Design review of an antibody Fv against the P-Rex1 DEP domain

The target was the DEP domain of mouse phosphatidylinositol 3,4,5-trisphosphate-dependent Rac exchanger 1 protein (P-Rex1).

Target sequence: MSKKVNLIKDRRRKLSTVPKCFLGNEFVAWLLEIGEISKTEEGVNLGQALLENGIIHHVSDKHQFKNEQVMYRFRY

Starting Fv, numbered sequentially along each chain: VH: QVQLVQSGAEVKKPGASVKVSCKAFGYKFTGSIIHWVRQAPGQGLEWVGWIIPVFDETRYAQKFQGRVTMTRDTSISTAYMELSRLRSDDTAVYYCARYGSKSEPDGPSWGQGTMVTVSS VL: DIQMTQSPSSVSASVGDRVTIACQASQYISNSLNWYQQRPGKAPQLLIYKASTLYSGVPSRFSGSGSGTDFTLTINSLQPEDFATYYCQQSYSPTNTFGGGTKLEIK

Predicted structure:
């Protein structure tokens, strides 16, 4: 069972469907599904911008944002 | 190529509000973050806040809480910053900046700035 | 918000000199520290990100170092075009902040 399912009490309404702890590939897939981006590169670029601006972070170290099963968390 | 085009200079009286626009070109507007940064004449850079256009999510510097509102219209790739209850020390050039991924060709990109003058 | 303290507030140096500018954060920011150059009448331009990584197109005479709370920008052989104001900026916290700036004047 994913820990994100048990911890989802996000206070940011527009991000309520984004889990508190999420995978890079799931983030990109979600943006494509809701129609906000049209290609995976756009989602990777957004994820990297969020990382570089202190909005998300890699759970254990400072990886780039990747469209892979790499775990990230919002900083609030 | 990435370009941010801001609305023109504004002259306001104390107590009024100002709304500055920032239209984005050359990238996916919903695929990055827009920062707002101001600079009073002869002074340093001061971060005002950011907006994440895809989420319509904002964060403001503590100094501006309650006086600033950042919005966007994704259909026209435009971000907005509104500052209310203006006072003379709000006189500054206001920049929007796309702080995008360093892996993108244009990295961070800045608008040309909007001079807002607050005088009685 | 995290406070960023730059020193000195201004420095005067000659072409060819080595100049070092310091930036201190009020709390731990890892390596999430960026350096900007602003020439008079222009928007700021990114020089260095992640404390020490040169942005594309930036001359190699610029270098950055530090981690945690204490950071430095070094210009090794000052050129006339380096006359500008330099700002550090932390991007560790969602509420970003700039340092007060360091004005570099060429003798």
């Amino acid at each position: 069972m994913s820990k994100k399912v048990n911890l989802i009490k996000d206070r940011r309404r527009k991000l309520s469907t984004v889990p508190k702890c999420f995978l890079g590939n799931e983030f990109v897939a979600w943006l494509l599904e809701i129609g906000e981006i049209s290609k995976t590169e756009e989602g990777v670029n957004l994820g990297q911008a969020l990382l570089e601006n202190g909005i998300i972070h890699h759970v254990s170290d400072k990886h780039q944002f990747k469209n892979e099963q790499v775990m990230y968390r919002f900083r609030y | 190529q990435v370009q941010l085009v801001q609305s023109g200079a504004e002259v306001k009286k104390p107590g009024a509000s100002v709304k500055v626009s920032c239209k984005a070109f050359g990238y996916k507007f919903t695929g990055s973050i827009i920062h707002w940064v101001r600079q009073a004449p002869g002074q340093g850079l001061e971060w005002v806040g950011w907006i994440i256009p895809v989420f319509d999510e904002t964060r403001y510097a503590q100094k501006f809480q309650g006086r600033v509102t950042m919005t966007r219209d994704t259909s026209i790739s435009t971000a907005y910053m509104e500052l209310s209850r203006l006072r003379s020390d709000d006189t500054a050039v206001y920049y929007c900046a796309r702080y995008g991924s360093k892996s993108e060709p244009d990295g961070p990109s800045w608008g040309q700035g909007t001079m807002v003058t607050v005088s009685s | 918000d995290i406070q960023m303290t730059q020193s000195p507030s201004s420095v005067s140096a000659s072409v060819g000199d080595r100049v070092t500018i310091a930036c201190q954060a009020s709390q731990y920011i890892s390596n999430s520290l960026n350096w900007y150059q602003q020439r008079p009448g222009k928007a700021p331009q990114l020089l260095i990100y992640k404390a020490s990584t040169l942005y594309s197109g930036v001359p190699s005479r610029f270098s950055g170092s530090g981690s945690g709370t204490d950071f430095t920008l070094t210009i090794n052989s000052l050129q006339p075009e380096d006359f500008a104001t330099y700002y550090c900026q932390q991007s560790y916290s969602p509420t970003n902040t700039f340092g007060g700036g360091t004005k570099l004047e060429i003798k």

All structures and effects on binding were computed rather than measured, with each outcome reflecting how a structure prediction model judged the interface.

The first mutant, I to W at heavy position 33, R to M at heavy 59 and N to E at light 31, was predicted to be harmful. Heavy I33 had rested against target A49, L50 and N53, while the other two residues made little or no contact. The model could not place the mutant reliably, so crowding by the bulky tryptophan was only a possible cause. The starting design remained the current lead.

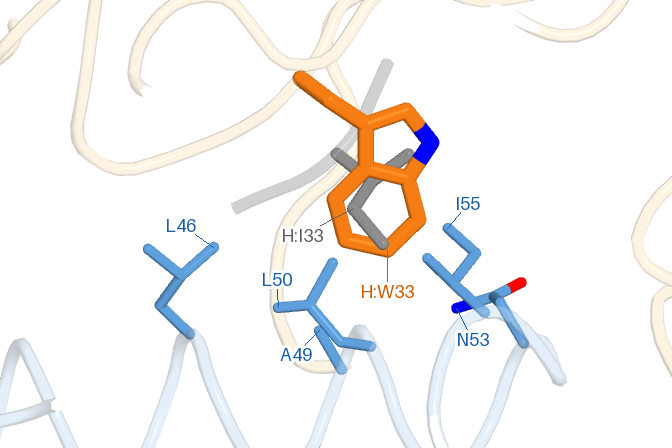
Heavy I to W at position 33 near target A49, L50 and N53, with the old side chain gray, the new one orange and target residues blue. These views use one predicted model apiece and draw its polar contacts as dashes; only those that persist from model to model count as bonds in the text.

Changing V to Y at heavy position 54, D to Q at heavy 56 and P to S at light 94 made binding less likely, by the model. Heavy V54 had lain against target E36 and light P94 against target G54, while heavy D56 had no stable partner. No dependable pose emerged to show which edit was responsible.

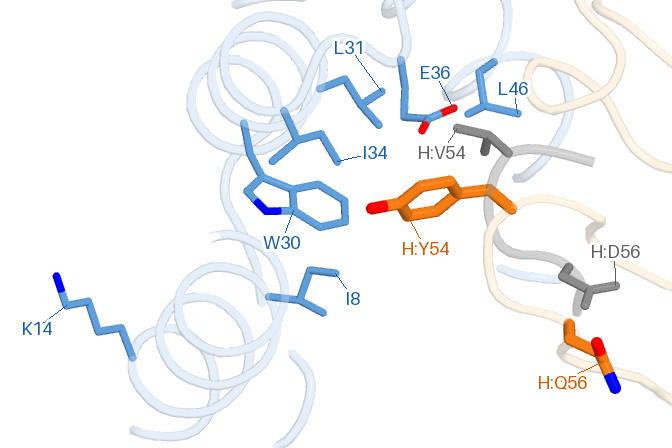
Heavy V to Y at position 54 and D to Q at 56, with target K14, W30 and E36.

Together, G to L at heavy position 31 and S to E at light 93 were predicted to be very helpful. The glycine had only grazed target E42 and L46, whereas the leucine packed against target I37 and E42, plausibly covering surface that glycine left exposed. Light E93 stayed as peripheral as the serine, although neighbouring light Y92 gained packing and a backbone hydrogen bond with target H57. Neither edit was tested alone, and both entered the current lead.

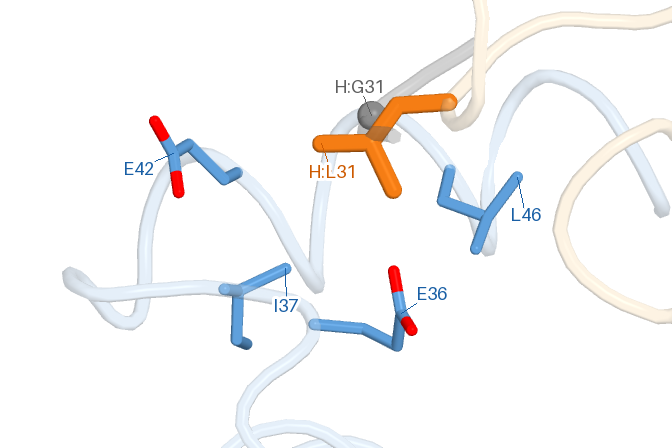
Heavy G to L at position 31, with target E36, I37, E42 and L46.

A mutant carrying V to L at heavy position 54, N to D at light 31 and N to Q at light 96 was less likely to bind, by the model. Heavy L54 met target E36 as valine had, while light D31 gained a hydrogen bond to target H63 and light Q96 one to the target N53 backbone. However, heavy L31 came away from target I37 and light Y92 lost its bond to target H57, which may have outweighed the gains.

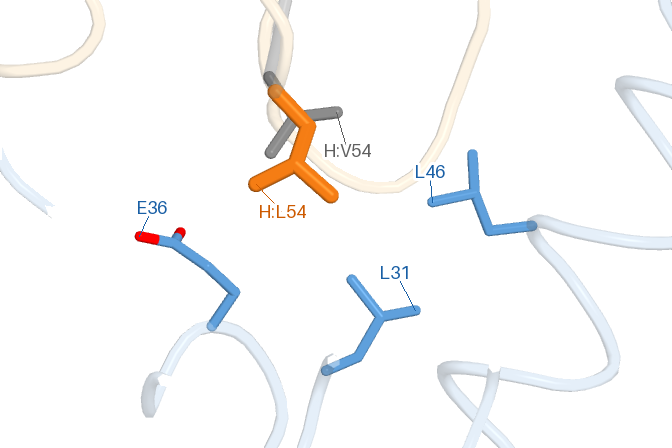
Heavy V to L at position 54, with target L31, E36 and L46.

Combining K to Y at heavy position 102 with the same light edits, N to D at 31 and N to Q at 96, was predicted to be helpful. The tyrosine kept the backbone hydrogen bond to target E52 and added packing against it. The longer light Q96 again reached the target N53 backbone, while light D31 only brushed target H63. Comparison with the previous mutant suggested that heavy Y102 helped, heavy L54 hurt, or both. All three edits joined the current lead.

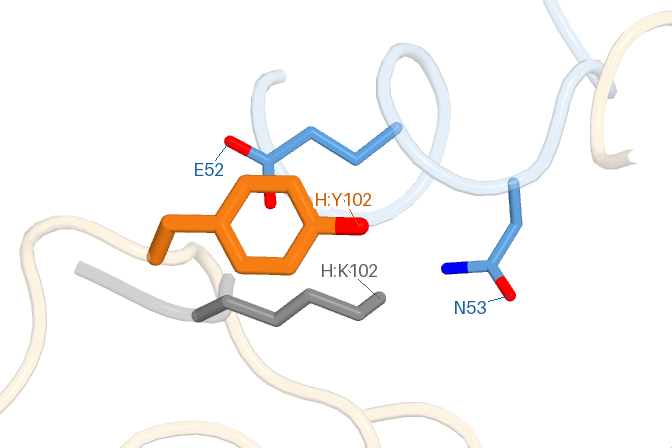
Heavy K to Y at position 102, with target E52 and N53.

Three heavy edits, L to N at position 31, F to I at 55 and G to N at 100, lowered the modelled likelihood of binding. Heavy F55 had nestled among target L15, W30, L31 and L46, but isoleucine reached only W30. Heavy N31 lacked the leucine's contact with target I37, and heavy N100 made only glancing contacts. Lost hydrophobic packing was the likeliest explanation, though the edits were not separated.

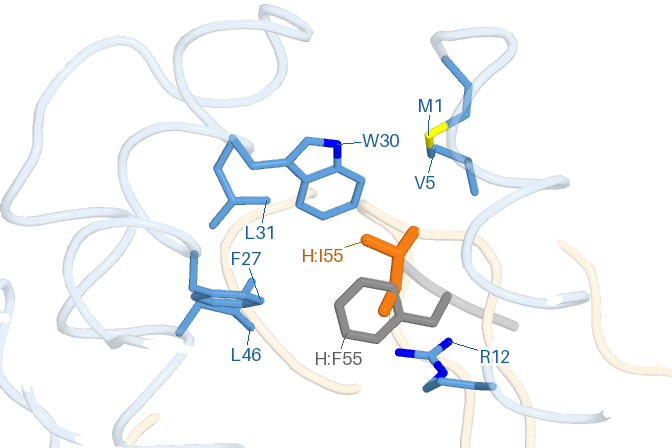
Heavy F to I at position 55, with target F27, W30, L31 and L46.

On its own, Y to F at heavy position 99 was predicted to be slightly helpful. Tyrosine had pressed against target E52 and N53, while phenylalanine merely skimmed target A49 and N53. Since contact decreased, the benefit may have come from removing a hydroxyl that was costly to bury. The current lead took on heavy F99.

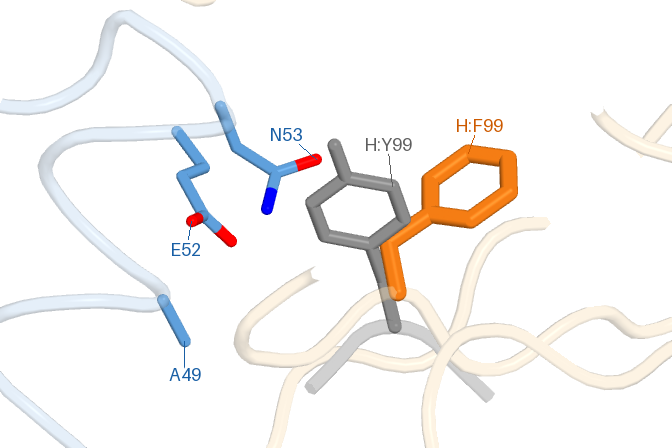
Heavy Y to F at position 99, with target A49, E52 and N53.

The edit S to N at heavy position 103 was predicted to be harmless, with no benefit. Neither small polar residue held a lasting contact with the target, and serine was retained.

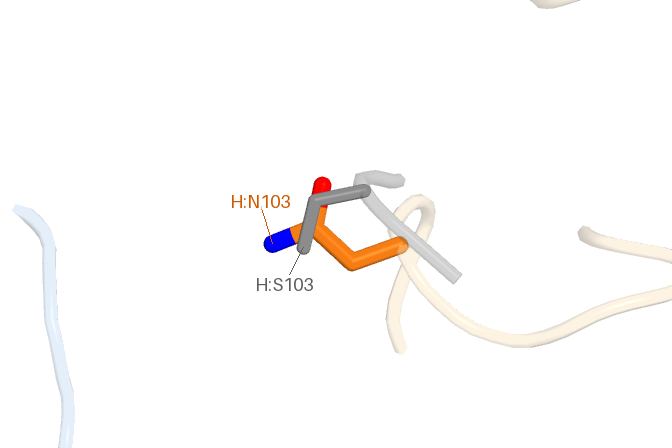
Heavy S to N at position 103, with no target residue close enough to draw.

With T to S at light position 95, binding was about as likely as before, by the model. Neither side chain engaged the target. Heavy S103 gained contacts with target Q48 and E52 to no evident advantage, and the edit was not kept.

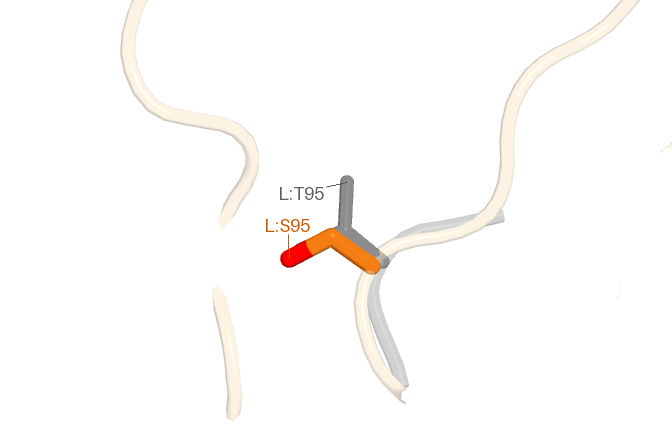
Light T to S at position 95, with no target residue within drawing range.

Changing K to H at heavy position 28 was also predicted to be harmless. Lysine had formed a salt bridge with target E42, whereas histidine scarcely reached target E36 and E42. The bridge therefore seemed to contribute little, as is common for charge pairs exposed to water. The current lead was unchanged.

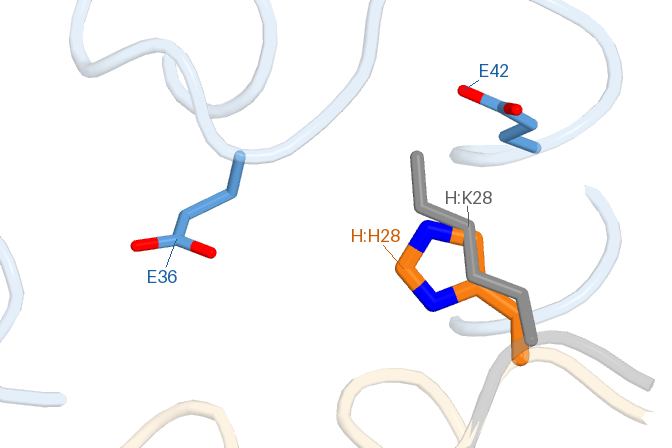
Heavy K to H at position 28, with target E36 and E42.

The mutant with E to L at light position 93 was slightly less likely to bind, by the model. In the current lead, the glutamate formed a salt bridge with target R75. Leucine traded this for packing against target Y76, and light Y92 lost its hold on target H57. Either loss could have explained the small decline.

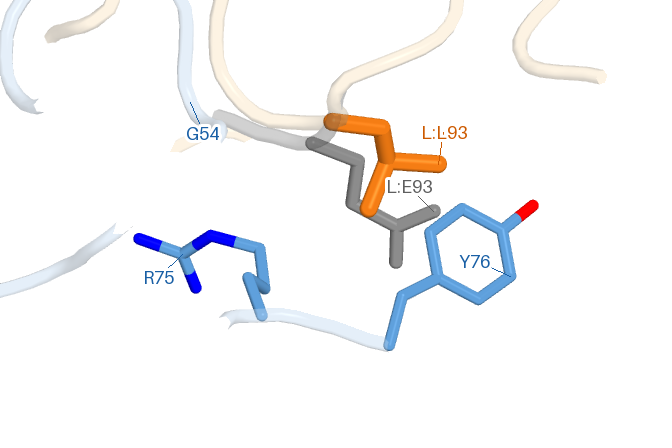
Light E to L at position 93, with target G54, R75 and Y76.

An edit of I to L at heavy position 52 made no appreciable difference to predicted binding and was not adopted. Both isomers sat loosely beside target L15 and L50, so the branching of the side chain apparently mattered little.

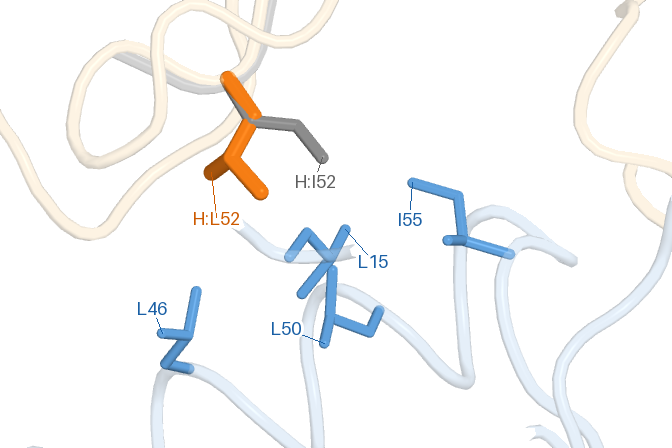
Heavy I to L at position 52, with target L15, L46, L50 and I55.

Going from W to I at heavy position 50 was predicted to be harmless. Isoleucine still packed against target I55, suggesting that a smaller hydrophobic side chain could serve in place of the ring system. With nothing gained, the current lead kept tryptophan.

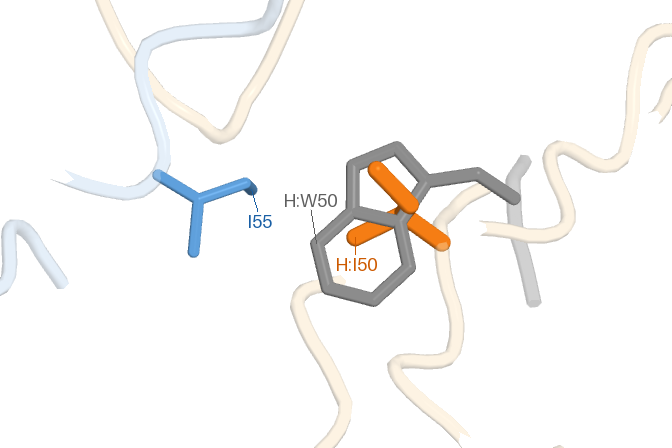
Heavy W to I at position 50, with target I55.

The heavy edits K to R at position 28, F to A at 99 and Y to Q at 102 together left binding about as likely, by the model. Arginine preserved the salt bridge to target E42 and added a bond to the target E36 backbone. Alanine touched the target as lightly as phenylalanine had, and glutamine reproduced the tyrosine's contacts with target E52. Neither aromatic ring appeared essential, though offsetting effects were possible. None of the edits was carried forward.

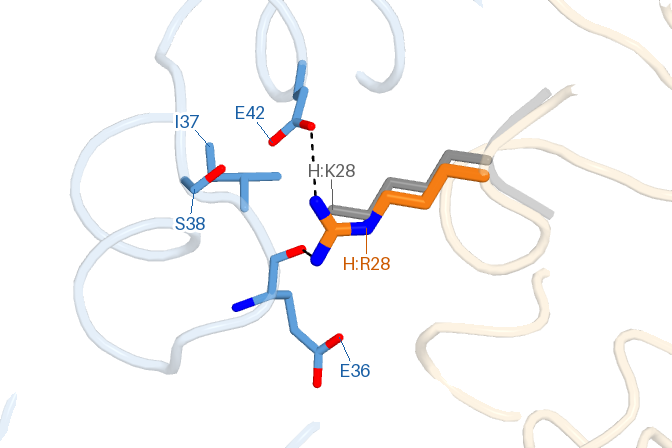
Heavy K to R at position 28, with target E36, I37, S38 and E42.

Reverting F to Y at heavy position 99 and Q to N at light 96, along with T to S at light 95, was predicted to be slightly harmful. Heavy Y99 regained packing and hydrogen-bonded to target E52, light N96 still bonded to the target N53 backbone, and light S95 had no partner. Elsewhere, heavy F55 slipped off target L15 and W30. The result agreed with the earlier mild preference for phenylalanine, despite the tyrosine's extra bond.

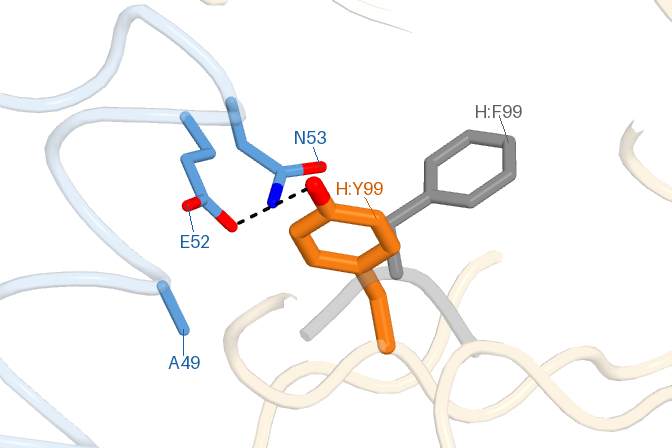
Heavy F to Y at position 99, with target A49, E52 and N53.

The single edit K to N at heavy position 28 made binding slightly more likely, by the model, and entered the current lead. Asparagine gave up the salt bridge to target E42 and formed no persistent contact in its place. This again suggested that the bridge was dispensable, but the contacts did not explain the improvement.

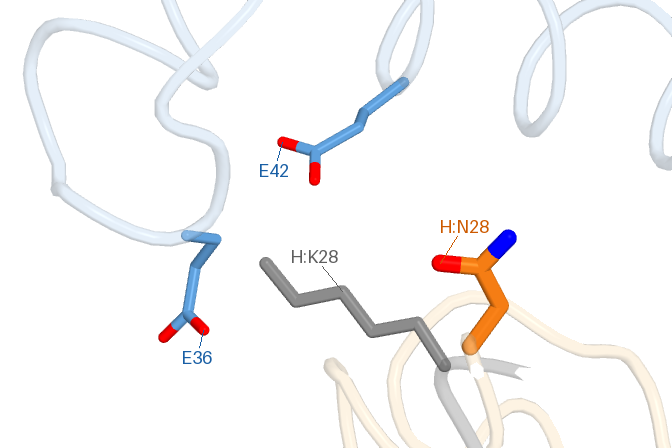
Heavy K to N at position 28, with target E36 and E42.

A mutant with I to G at heavy position 33, Y to W at light 92 and E to Q at light 93 was predicted to be harmful. Glycine removed the packing against target A49, L50 and N53. Light W92 kept the tyrosine's contacts with target H57 and R75, and light 93 was marginal both before and after. The missing isoleucine was thus the main suspect, although it was not isolated.

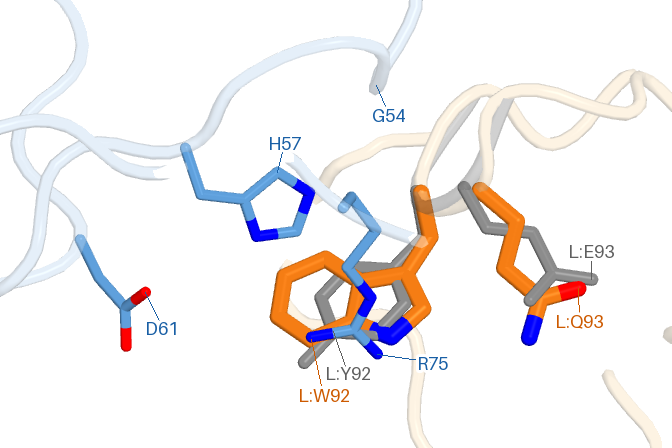
Light Y to W at position 92 and E to Q at 93, with target G54, H57 and R75.

Pairing F to S at heavy position 99 with S to T at heavy 101 left the design slightly less likely to bind, by the model. Heavy S99 gained a hydrogen bond to target N53, and heavy T101 settled against target N45, Q48 and A49. These added contacts did not account for the decline, though it fitted the idea that a hydroxyl at heavy 99 carried a cost.

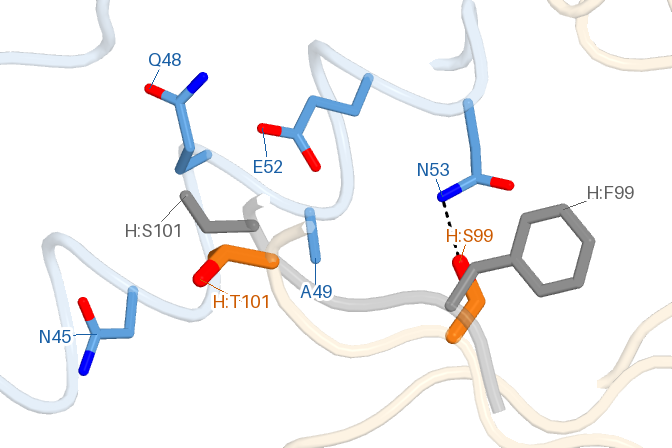
Heavy F to S at position 99 and S to T at 101, with target N45, Q48, A49 and N53.

Changing G to F at heavy position 100 was predicted to be harmless. The ring turned a faint contact with target E52 into packing, so there seemed to be room for bulk but no reward for it. Glycine stayed.

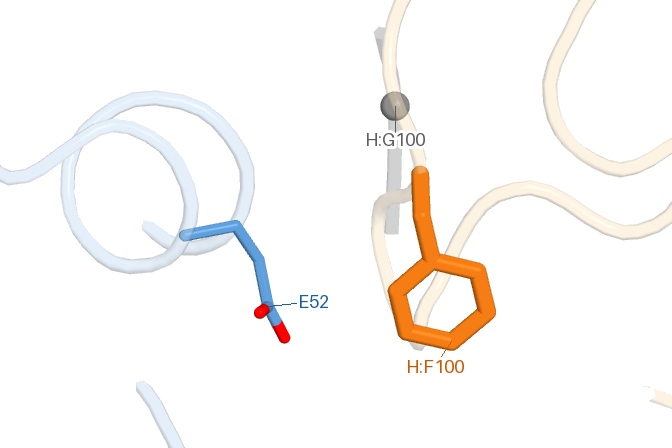
Heavy G to F at position 100 beside target E52, with the old binder laid onto the new pose.

The best design overall was the lead that acquired heavy N28, which also carried heavy L31, F99 and Y102 and light D31, E93 and Q96. By the model, it was far more likely to bind than the starting design, and its interface was confidently predicted.

Final sequence: VH: QVQLVQSGAEVKKPGASVKVSCKAFGYNFTLSIIHWVRQAPGQGLEWVGWIIPVFDETRYAQKFQGRVTMTRDTSISTAYMELSRLRSDDTAVYYCARFGSYSEPDGPSWGQGTMVTVSS VL: DIQMTQSPSSVSASVGDRVTIACQASQYISDSLNWYQQRPGKAPQLLIYKASTLYSGVPSRFSGSGSGTDFTLTINSLQPEDFATYYCQQSYEPTQTFGGGTKLEIK

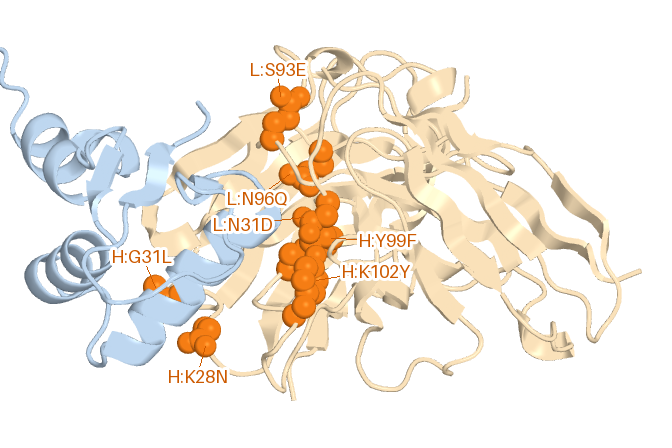
The whole final complex, with the target pale blue, the binder pale orange and side chains that differ from the start as orange spheres.

Overall, the predictions favored hydrophobic packing from the heavy chain: an aromatic F55 among target L15, W30, L31 and L46, a branched I33 against target A49, L50 and N53, and a leucine at heavy 31 over target I37 and E42. A compact valine at heavy 54 also seemed preferable. These preferences were inferred from combined edits, whereas single edits showed that heavy 50 and 52 each accepted another hydrophobic residue.

The favored polar contacts centred on target E52, N53 and G54, which took hydrogen bonds from heavy H35 and Y102 and light S91 and Q96, mostly involving backbone atoms. Nearby, light Y92 held target H57 and R75, light P94 covered target G54 and I55, and light D31 bonded to target H63. Milder preferences were for a nonpolar residue at heavy 99, asparagine at heavy 28 and glutamate over leucine at light 93.

The predictions went against mutants that put glycine or tryptophan at heavy 33, enlarged heavy 54, or stripped hydrophobic contact from heavy 31 and 55. They gave no reason to preserve a salt bridge to target E42, and extra hydrogen bonds were not a dependable route to better predicted binding.